User: The target is an ANTAR domain-containing protein from Alphaproteobacteria: MVDGLRKDRVKPILETTISRYRAFARLKAELEEARSQLEERKLLDRAKLILMKARNIDEQTAYGLIRRTAMNEKKRLVEIAQSIITAAELLR

The starting binder is a nanobody: QVQLQESGGGLVQAGGSLRLSCAASAAVADFSVTGWYRQAPGKERAAAAAAVTESLSLAADSVKGRFTISRDNAKNTVYLQMNSLKPEDTAVYYCAARPSGYYTTFYWGQGTQVTVSS

Structure prediction before any mutation:
């Protein structure tokens, strides 16, 4: 009887432990993705502000310029944003 | 190793125009930023303009409205159009470029002399 109870409890304990590990891994992956998206948004916001000041244009126009540039160059928005930031830093 | 070669410098009267060219040994589209720097005698090298793409660029306040930088990806060339030149624009002009997806390394050209007479 004791051996049967131990065998019965070992399998559910292992399955529960594996399930908890997978849930933690998924949550960690989602947190990392959210953090990555936040960093990309910060870069885009900085690039928009740089263009707004440099060209005396509003935010919507600056965003449209970045988006159109990214499409024309077949690059991601964050790549264009980072290049704008770098160019502005060089010009200081 | 990327090589940059400037051309188009020379002597010009104040109020005149000049166009500098910078030929690259690698595809200009692979650079995240290209720029023009200048160094007047006895002064620090300073950035004049920087290009992000063929159609997107920034210029320093001291030359804004007078200098226009552009990239031609098909020709692997970066240009600096200089209008309304002043004697204080006299300097050695350097082309500089930074590759995409990489590090802080900038490649520099040898420089071309621009002299603006009164």
């Amino acid at each position: 009887m004791v051996d049967g109870l131990r065998k019965d409890r070992v399998k559910p304990i292992l399955e529960t432990t594996i399930s908890r590990y997978r849930a933690f891994a998924r949550l960690k992956a989602e947190l990392e993705e959210a953090r990555s998206q936040l960093e990309e948004r910060k870069l885009l916001d900085r690039a928009k502000l740089i263009l707004m000041k440099a060209r005396n244009i509003d935010e919507q126009t600056a965003y449209g310029l970045i988006r159109r540039t990214a499409m024309n160059e077949k690059k991601r928005l964050v790549e264009i944003a980072q290049s704008i930031i770098t160019a502005a830093e060089l010009l200081r | 190793q990327v090589q940059l070669q400037e051309s188009g410098g020379g002597l010009v009267q104040a109020g005149g125009s000049l166009r500098l060219s910078c030929a690259a040994s690698a595809a200009v589209a692979d650079f995240s930023v290209t720029g023009w720097y200048r160094q007047a005698p006895g002064k620090e090298r300073a950035a004049a303009a920087a290009a992000v793409t063929e159609s997107l660029s920034l210029a320093a306040d001291s030359v804004k409205g007078r200098f226009t930088i552009s990239r031609d990806n098909a020709k692997n060339t970066v240009y600096l159009q200089m209008n309304s030149l002043k004697p204080e624009d006299t300097a050695v002009y350097y082309c500089a470029a930074r590759p995409s997806g990489y590090y802080t390394t900038f490649y520099w050209g040898q420089g071309t002399q621009v002299t603006v007479s009164s």

How does it sit?

Advisor: All structures and binding changes here are computational predictions, not observations. Numbering runs sequentially along each chain, without an antibody scheme.

The nanobody lies against a mostly helical surface. In its CDR2, A50, V52, L56 and L58 cover target L65, T69, S83, I84, A87, A88 and L91. V33 in CDR1 rests on target S83, T86 and A87, while F106 in CDR3 meets target L90. Hydrogen bonds reach target A54, R55, K75 and S83.

User: The first round pairs S55T with L58K in CDR2. S55 grazes target R55, and L58 lies against target A87, A88 and L91. Is the pair expected to increase affinity?

Advisor: No, a decrease is expected. No reliable binding arrangement emerges. A charged lysine probably suits that nonpolar patch poorly, though the two mutations cannot be judged separately.

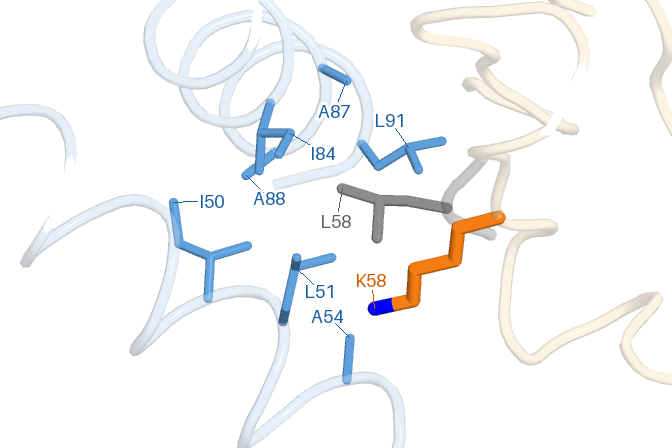
L58K near target A87, A88 and L91, with the old side chain gray, the new one orange and target residues blue. Dashes in these pictures mark polar contacts in a single prediction; the description keeps to bonds found in a majority of the models.

User: Does S55D alone, replacing that serine beside target R55, make the association less stable?

Advisor: No, the predicted association becomes more stable, making this the current lead. D55 hydrogen-bonds through its backbone to target R55, while binder T53 loses target T69. A negative charge near the arginine plausibly helps, although no salt bridge appears.

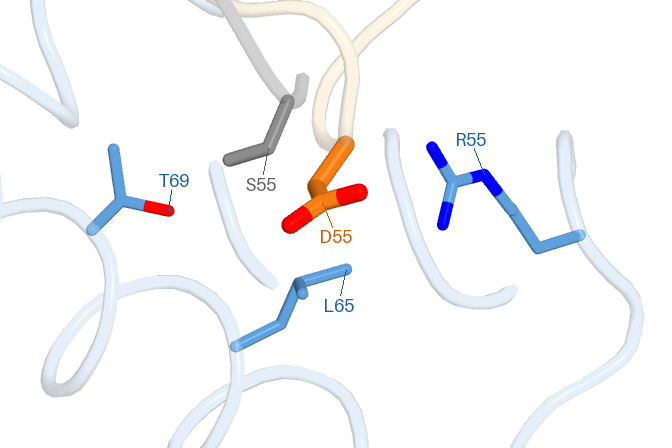
S55D with target R55, L65 and T69.

User: How would you describe the impact of D55I with Y102F? D55 holds that backbone bond, and Y102 in CDR3 has no lasting target contact.

Advisor: Negative, by the prediction. I55 only brushes target R55, R68, T69 and N72, and F102 stays unengaged. A salt bridge from binder R71 to target E73 also disappears. Putting a greasy residue in polar surroundings is the likelier cause, but it is not isolated.

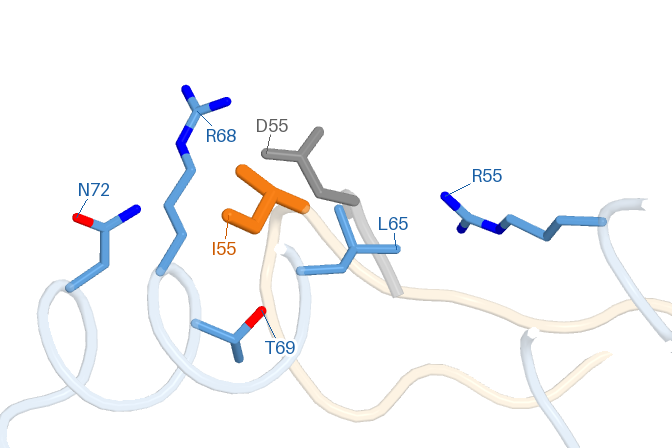
D55I with target R55, R68, T69 and N72.

User: Say whether Y102F with F106Y hurts or helps. Y102 is off the interface, and F106 leans on target L90.

Advisor: It hurts predicted binding. Y106 still meets target L90 and F102 gains no partner, but the binder's D55 hydrogen bond and R71 salt bridge are lost. The added hydroxyl may be unwelcome beside leucine, though either mutation could be responsible.

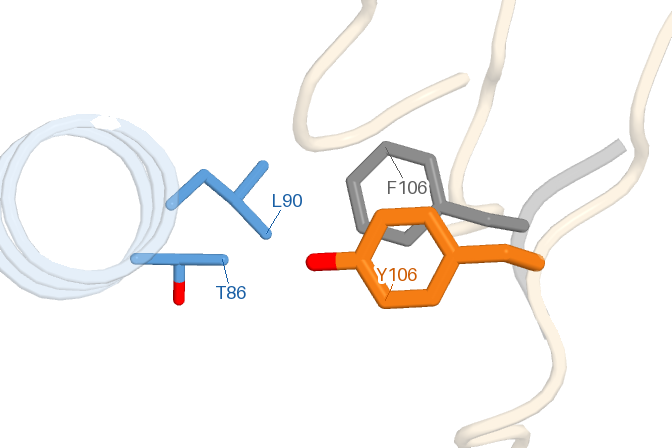
F106Y with target T86 and L90.

User: V52 in CDR2 touches target S83 and I84, and L58 covers target A87, A88 and L91. Up, down or flat: binding after V52I with L58I?

Advisor: Far down, in the model, which cannot place the binder with confidence. Both residues stay hydrophobic, suggesting that shape matters at one or both positions.

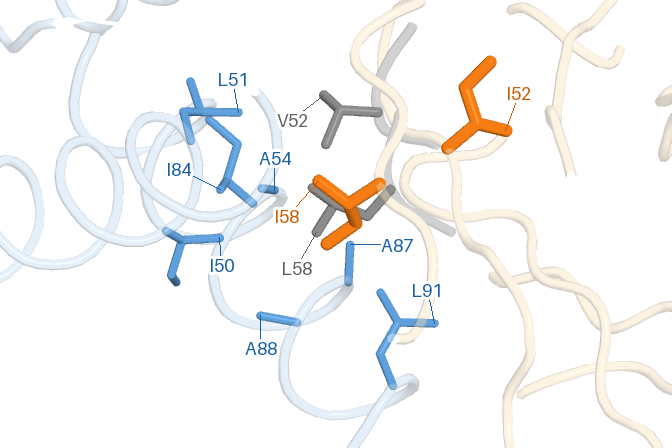
V52I and L58I with target I84, A87, A88 and L91.

User: V33 sits against target S83, T86 and A87. Is V33T expected to increase affinity?

Advisor: No, a decrease is expected. T33 keeps just a faint touch on target S83, and binder L56 loses target L65. Threonine has nearly valine's shape, so swapping a methyl for a hydroxyl probably costs useful nonpolar contact.

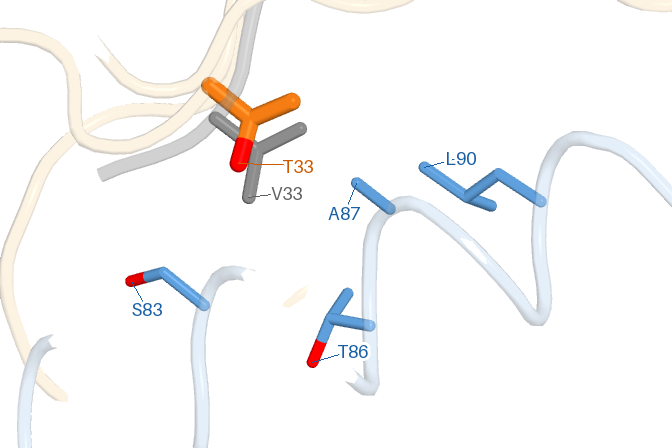
V33T with target S83, T86 and A87.

User: Does V33N, at that same valine, make the association less stable?

Advisor: Yes, the computed association becomes much less stable, with no dependable docked structure. Together with threonine, this suggests that position 33 needs a hydrophobic side chain.

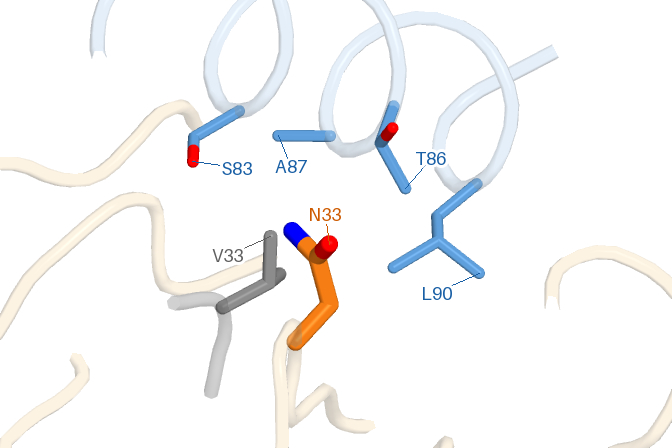
V33N with target S83, T86 and A87.

User: In the current lead, S57 in CDR2 only skims target R55. How would you describe the impact of S57D?

Advisor: Negative, most likely, in the model. D57 gains a backbone hydrogen bond and a salt bridge to target R55, yet binder L56 loses target L65. Perhaps the new pairing pulls the loop away from a more valuable hydrophobic contact.

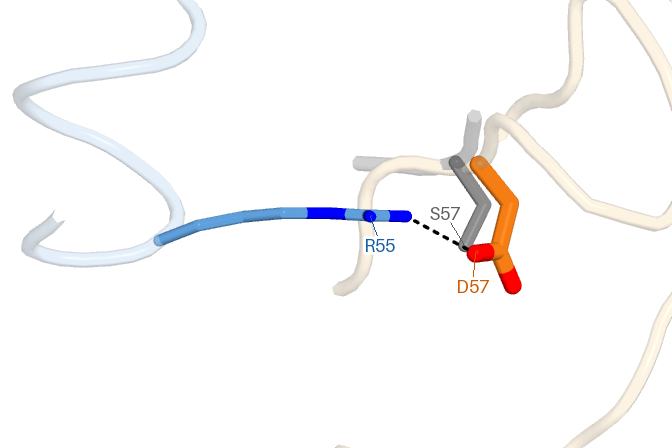
S57D with target R55.

User: Say whether L58I alone hurts or helps, given the leucine's place on target A87, A88 and L91.

Advisor: It is predicted to hurt greatly. I58 keeps target A87 and L91 but trades A88 for A54, and the binder's R71 salt bridge goes. Isoleucine branches closer to the backbone and probably fits this hollow less well. This mutation could by itself account for the earlier result with V52I.

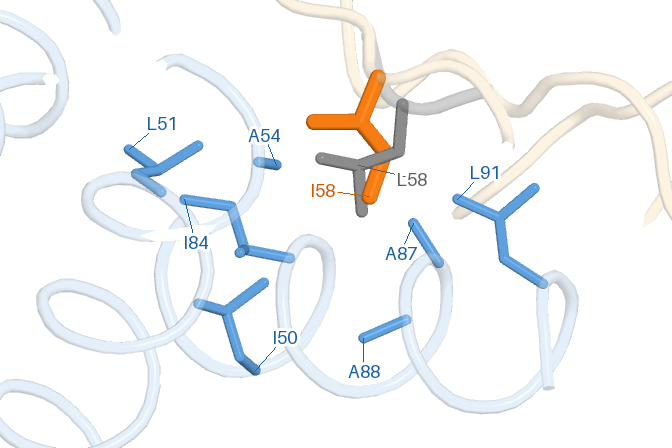
L58I with target A54, A87, A88 and L91.

User: T53 in CDR2 rests against target E73. Up, down or flat: binding after T53P?

Advisor: Sharply down, as computed. P53 touches both target T69 and E73, so the contacts do not explain the loss. Proline may force an awkward bend in the loop.

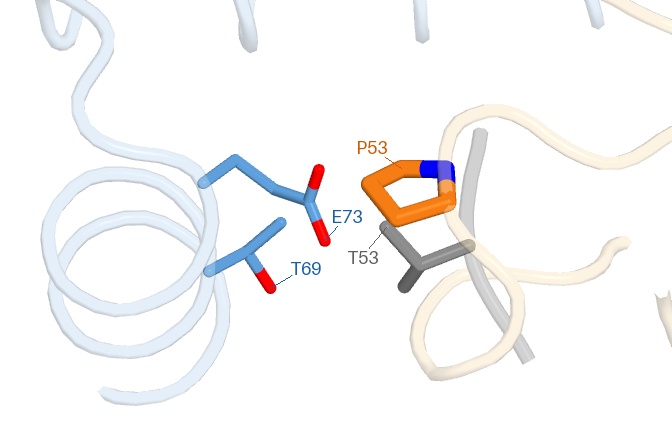
T53P with target T69 and E73.

User: Is V52T expected to increase affinity? The valine contacts target S83 and I84.

Advisor: No, a decrease is expected. T52 keeps the same partners, but its surroundings shift. Binder E54 moves against target T69 and E73, while binder V33 loses target S83 and the D55 hydrogen bond breaks. A hydroxyl beside target I84 is probably a poor substitute for a methyl.

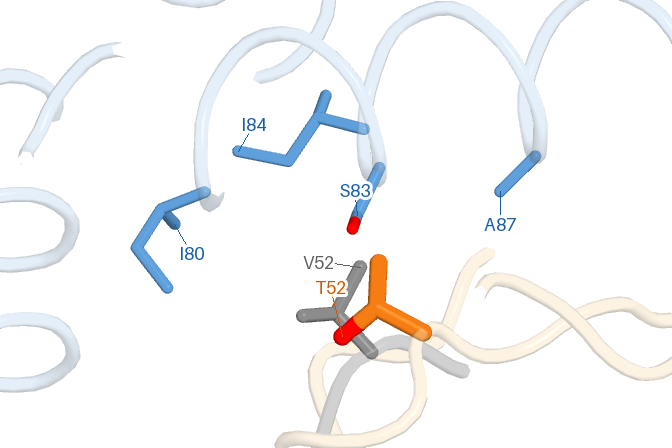
V52T with target I80, S83, I84 and A87.

User: Do T53R, D55Q and F106Y together make the association less stable? The old residues contact target E73, R55 and L90, respectively.

Advisor: Yes, far less stable in the prediction, which finds no convincing placement. Arginine might seem a good match for target E73, but its bulk, the lost aspartate or the tyrosine could each be the problem.

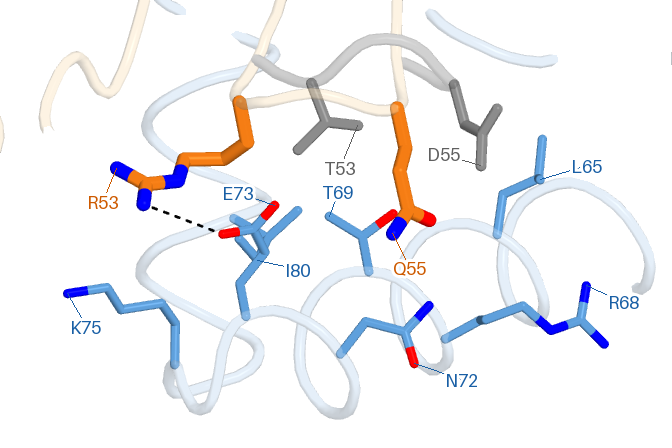
T53R and D55Q with target R68, T69, N72 and E73.

User: A50 in CDR2 nestles against target A87. How would you describe the impact of A50G?

Advisor: Strongly negative, according to the model, and the binding arrangement becomes uncertain. Glycine removes a methyl and loosens the backbone, either of which could unsettle this close fit.

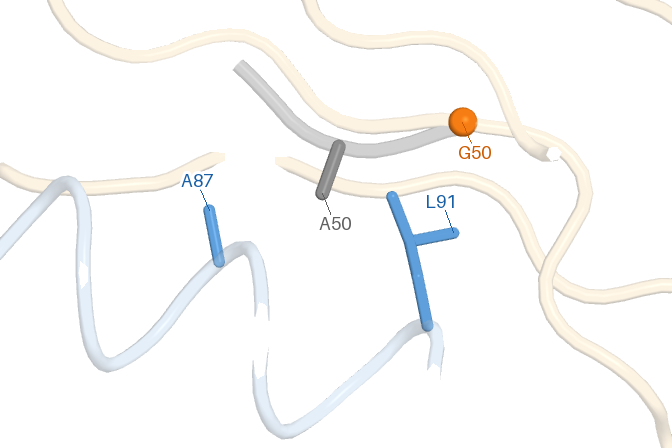
A50G laid onto the earlier design's pose, with target A87 and L91.

User: Say whether T53S with L56I hurts or helps. T53 meets target E73, and L56 lies among target L51, L65, T69 and I84.

Advisor: It helps predicted binding, and both mutations enter the current lead. I56 keeps the leucine's partners, S53 just grazes target T69 and E73, and binder Y37 loses target L90. The contacts show no obvious gain. A snugger fit at 56 or less crowding at 53 is possible, but neither can be singled out.

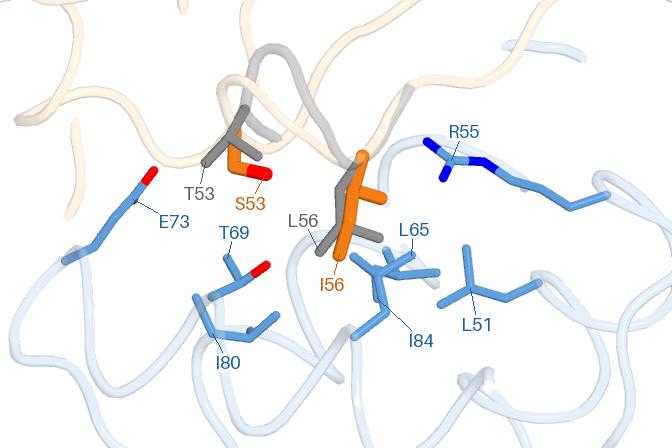
T53S and L56I with target L51, L65, T69, E73 and I84.

User: V33 now touches target S83 and T86. In CDR3, R98 brushes target T86 and G101 has no consistent partner. Up, down or flat: binding after V33I, R98K and G101A?

Advisor: Up, in the prediction, so all three join the current lead. I33 extends to target A87, which binder A50 lets go. K98 settles against target T86, while A101 stays clear of the target. A larger hydrophobe at 33 agrees with the losses for threonine and asparagine, though the gain belongs to the trio.

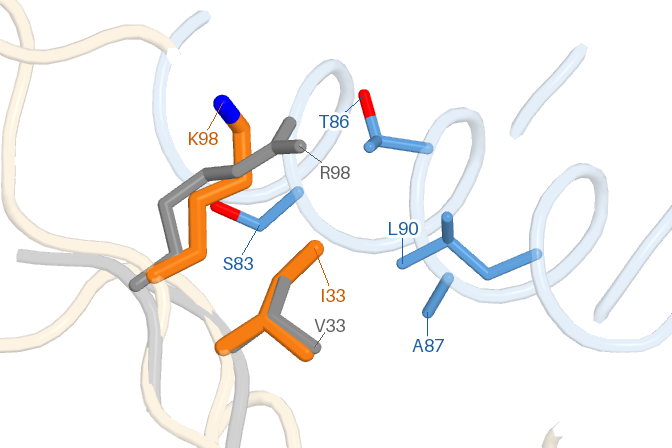
V33I and R98K with target S83, T86 and A87.

User: Are F31Y, I56P and A59M together expected to increase affinity? F31 lightly touches target K75, I56 contacts target L51, L65, T69 and I84, and A59 skims target L91.

Advisor: No, a large decrease is expected. P56 loses target L51, Y31 drifts out of contact, and M59 still only skims target L91. Binder S53 gains a hydrogen bond to target E73 and D55 a salt bridge to target R55, but the backbone bonds from binder A29 and D55 vanish. Proline distorting CDR2 is a plausible, unproven cause.

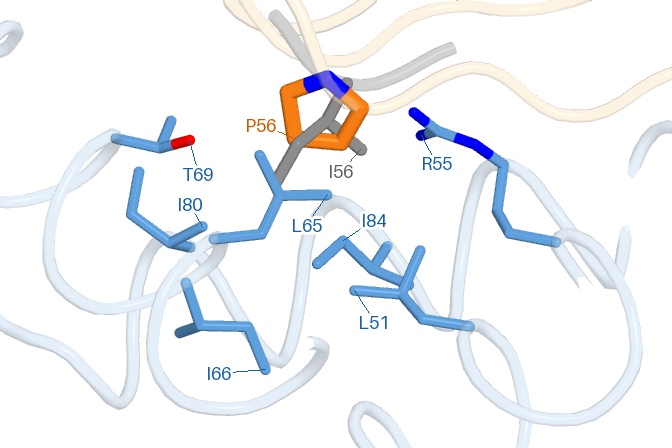
I56P with target L51, L65, T69 and I84.

User: Do S57G and Y103S make the association less stable? S57 is marginally in touch with target R55, and Y103 in CDR3 holds no regular contact.

Advisor: No, predicted stability is about the same, and the current lead stays unchanged. G57 remains barely within reach of target R55 and S103 is unengaged, though binder L58 loses target I50. Neither replaced side chain seems to contribute much.

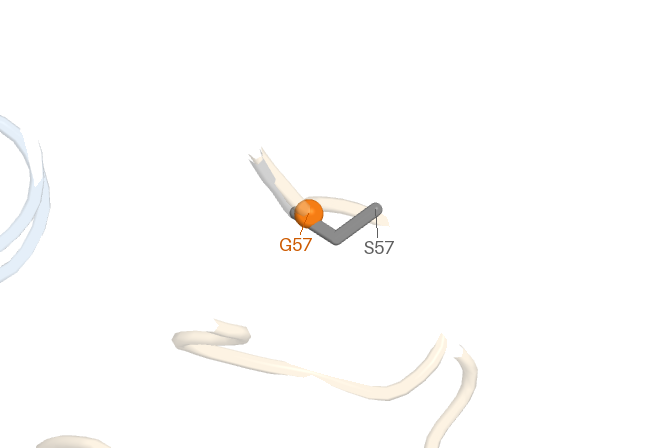
S57G, with no target residue close enough to be drawn.

User: Which design comes out best, and what does this target want?

Advisor: The best carries V33I, T53S, S55D, L56I, R98K and G101A. It is predicted to bind far better than the start, with a confidently modelled interface.

Its sequence is: QVQLQESGGGLVQAGGSLRLSCAASAAVADFSITGWYRQAPGKERAAAAAAVSEDISLAADSVKGRFTISRDNAKNTVYLQMNSLKPEDTAVYYCAAKPSAYYTTFYWGQGTQVTVSS

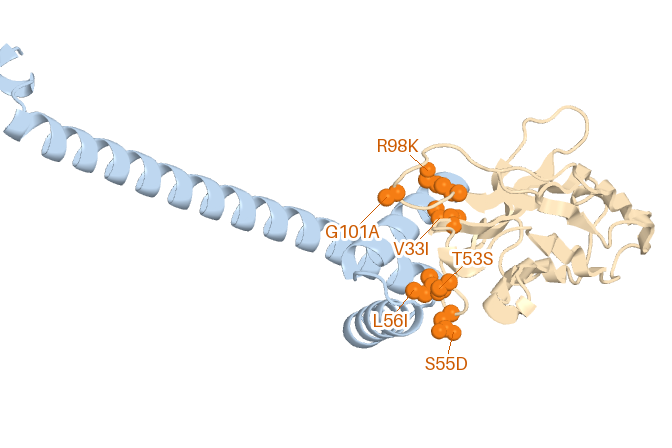
The whole final complex, with the target pale blue, the binder pale orange and side chains that differ from the start as orange spheres.

The predictions favor closely fitted hydrophobic side chains at the center. On the binder, that means isoleucine or valine at 33 against target S83, T86 and A87, alanine at 50 near target L91, and valine at 52 on target S83 and I84. Position 56 suits isoleucine or leucine among target L51, L65, T69 and I84. Position 58 wants leucine over target I50, A87, A88 and L91, and F106 covers target L90.

At the edges, they favor aspartate at binder 55 beside target R55. The best design also has a small serine at 53, K98 against target T86, R71 and N73 bonding to target E73, and the A29 backbone bonding to target K75.

They disfavor polar residues at binder 33 or 52, glycine at 50, isoleucine at 58, and proline at 53 and possibly 56. An extra salt bridge is no guarantee of better predicted binding, as S57D shows, so the hydrophobic fit is the thing to preserve.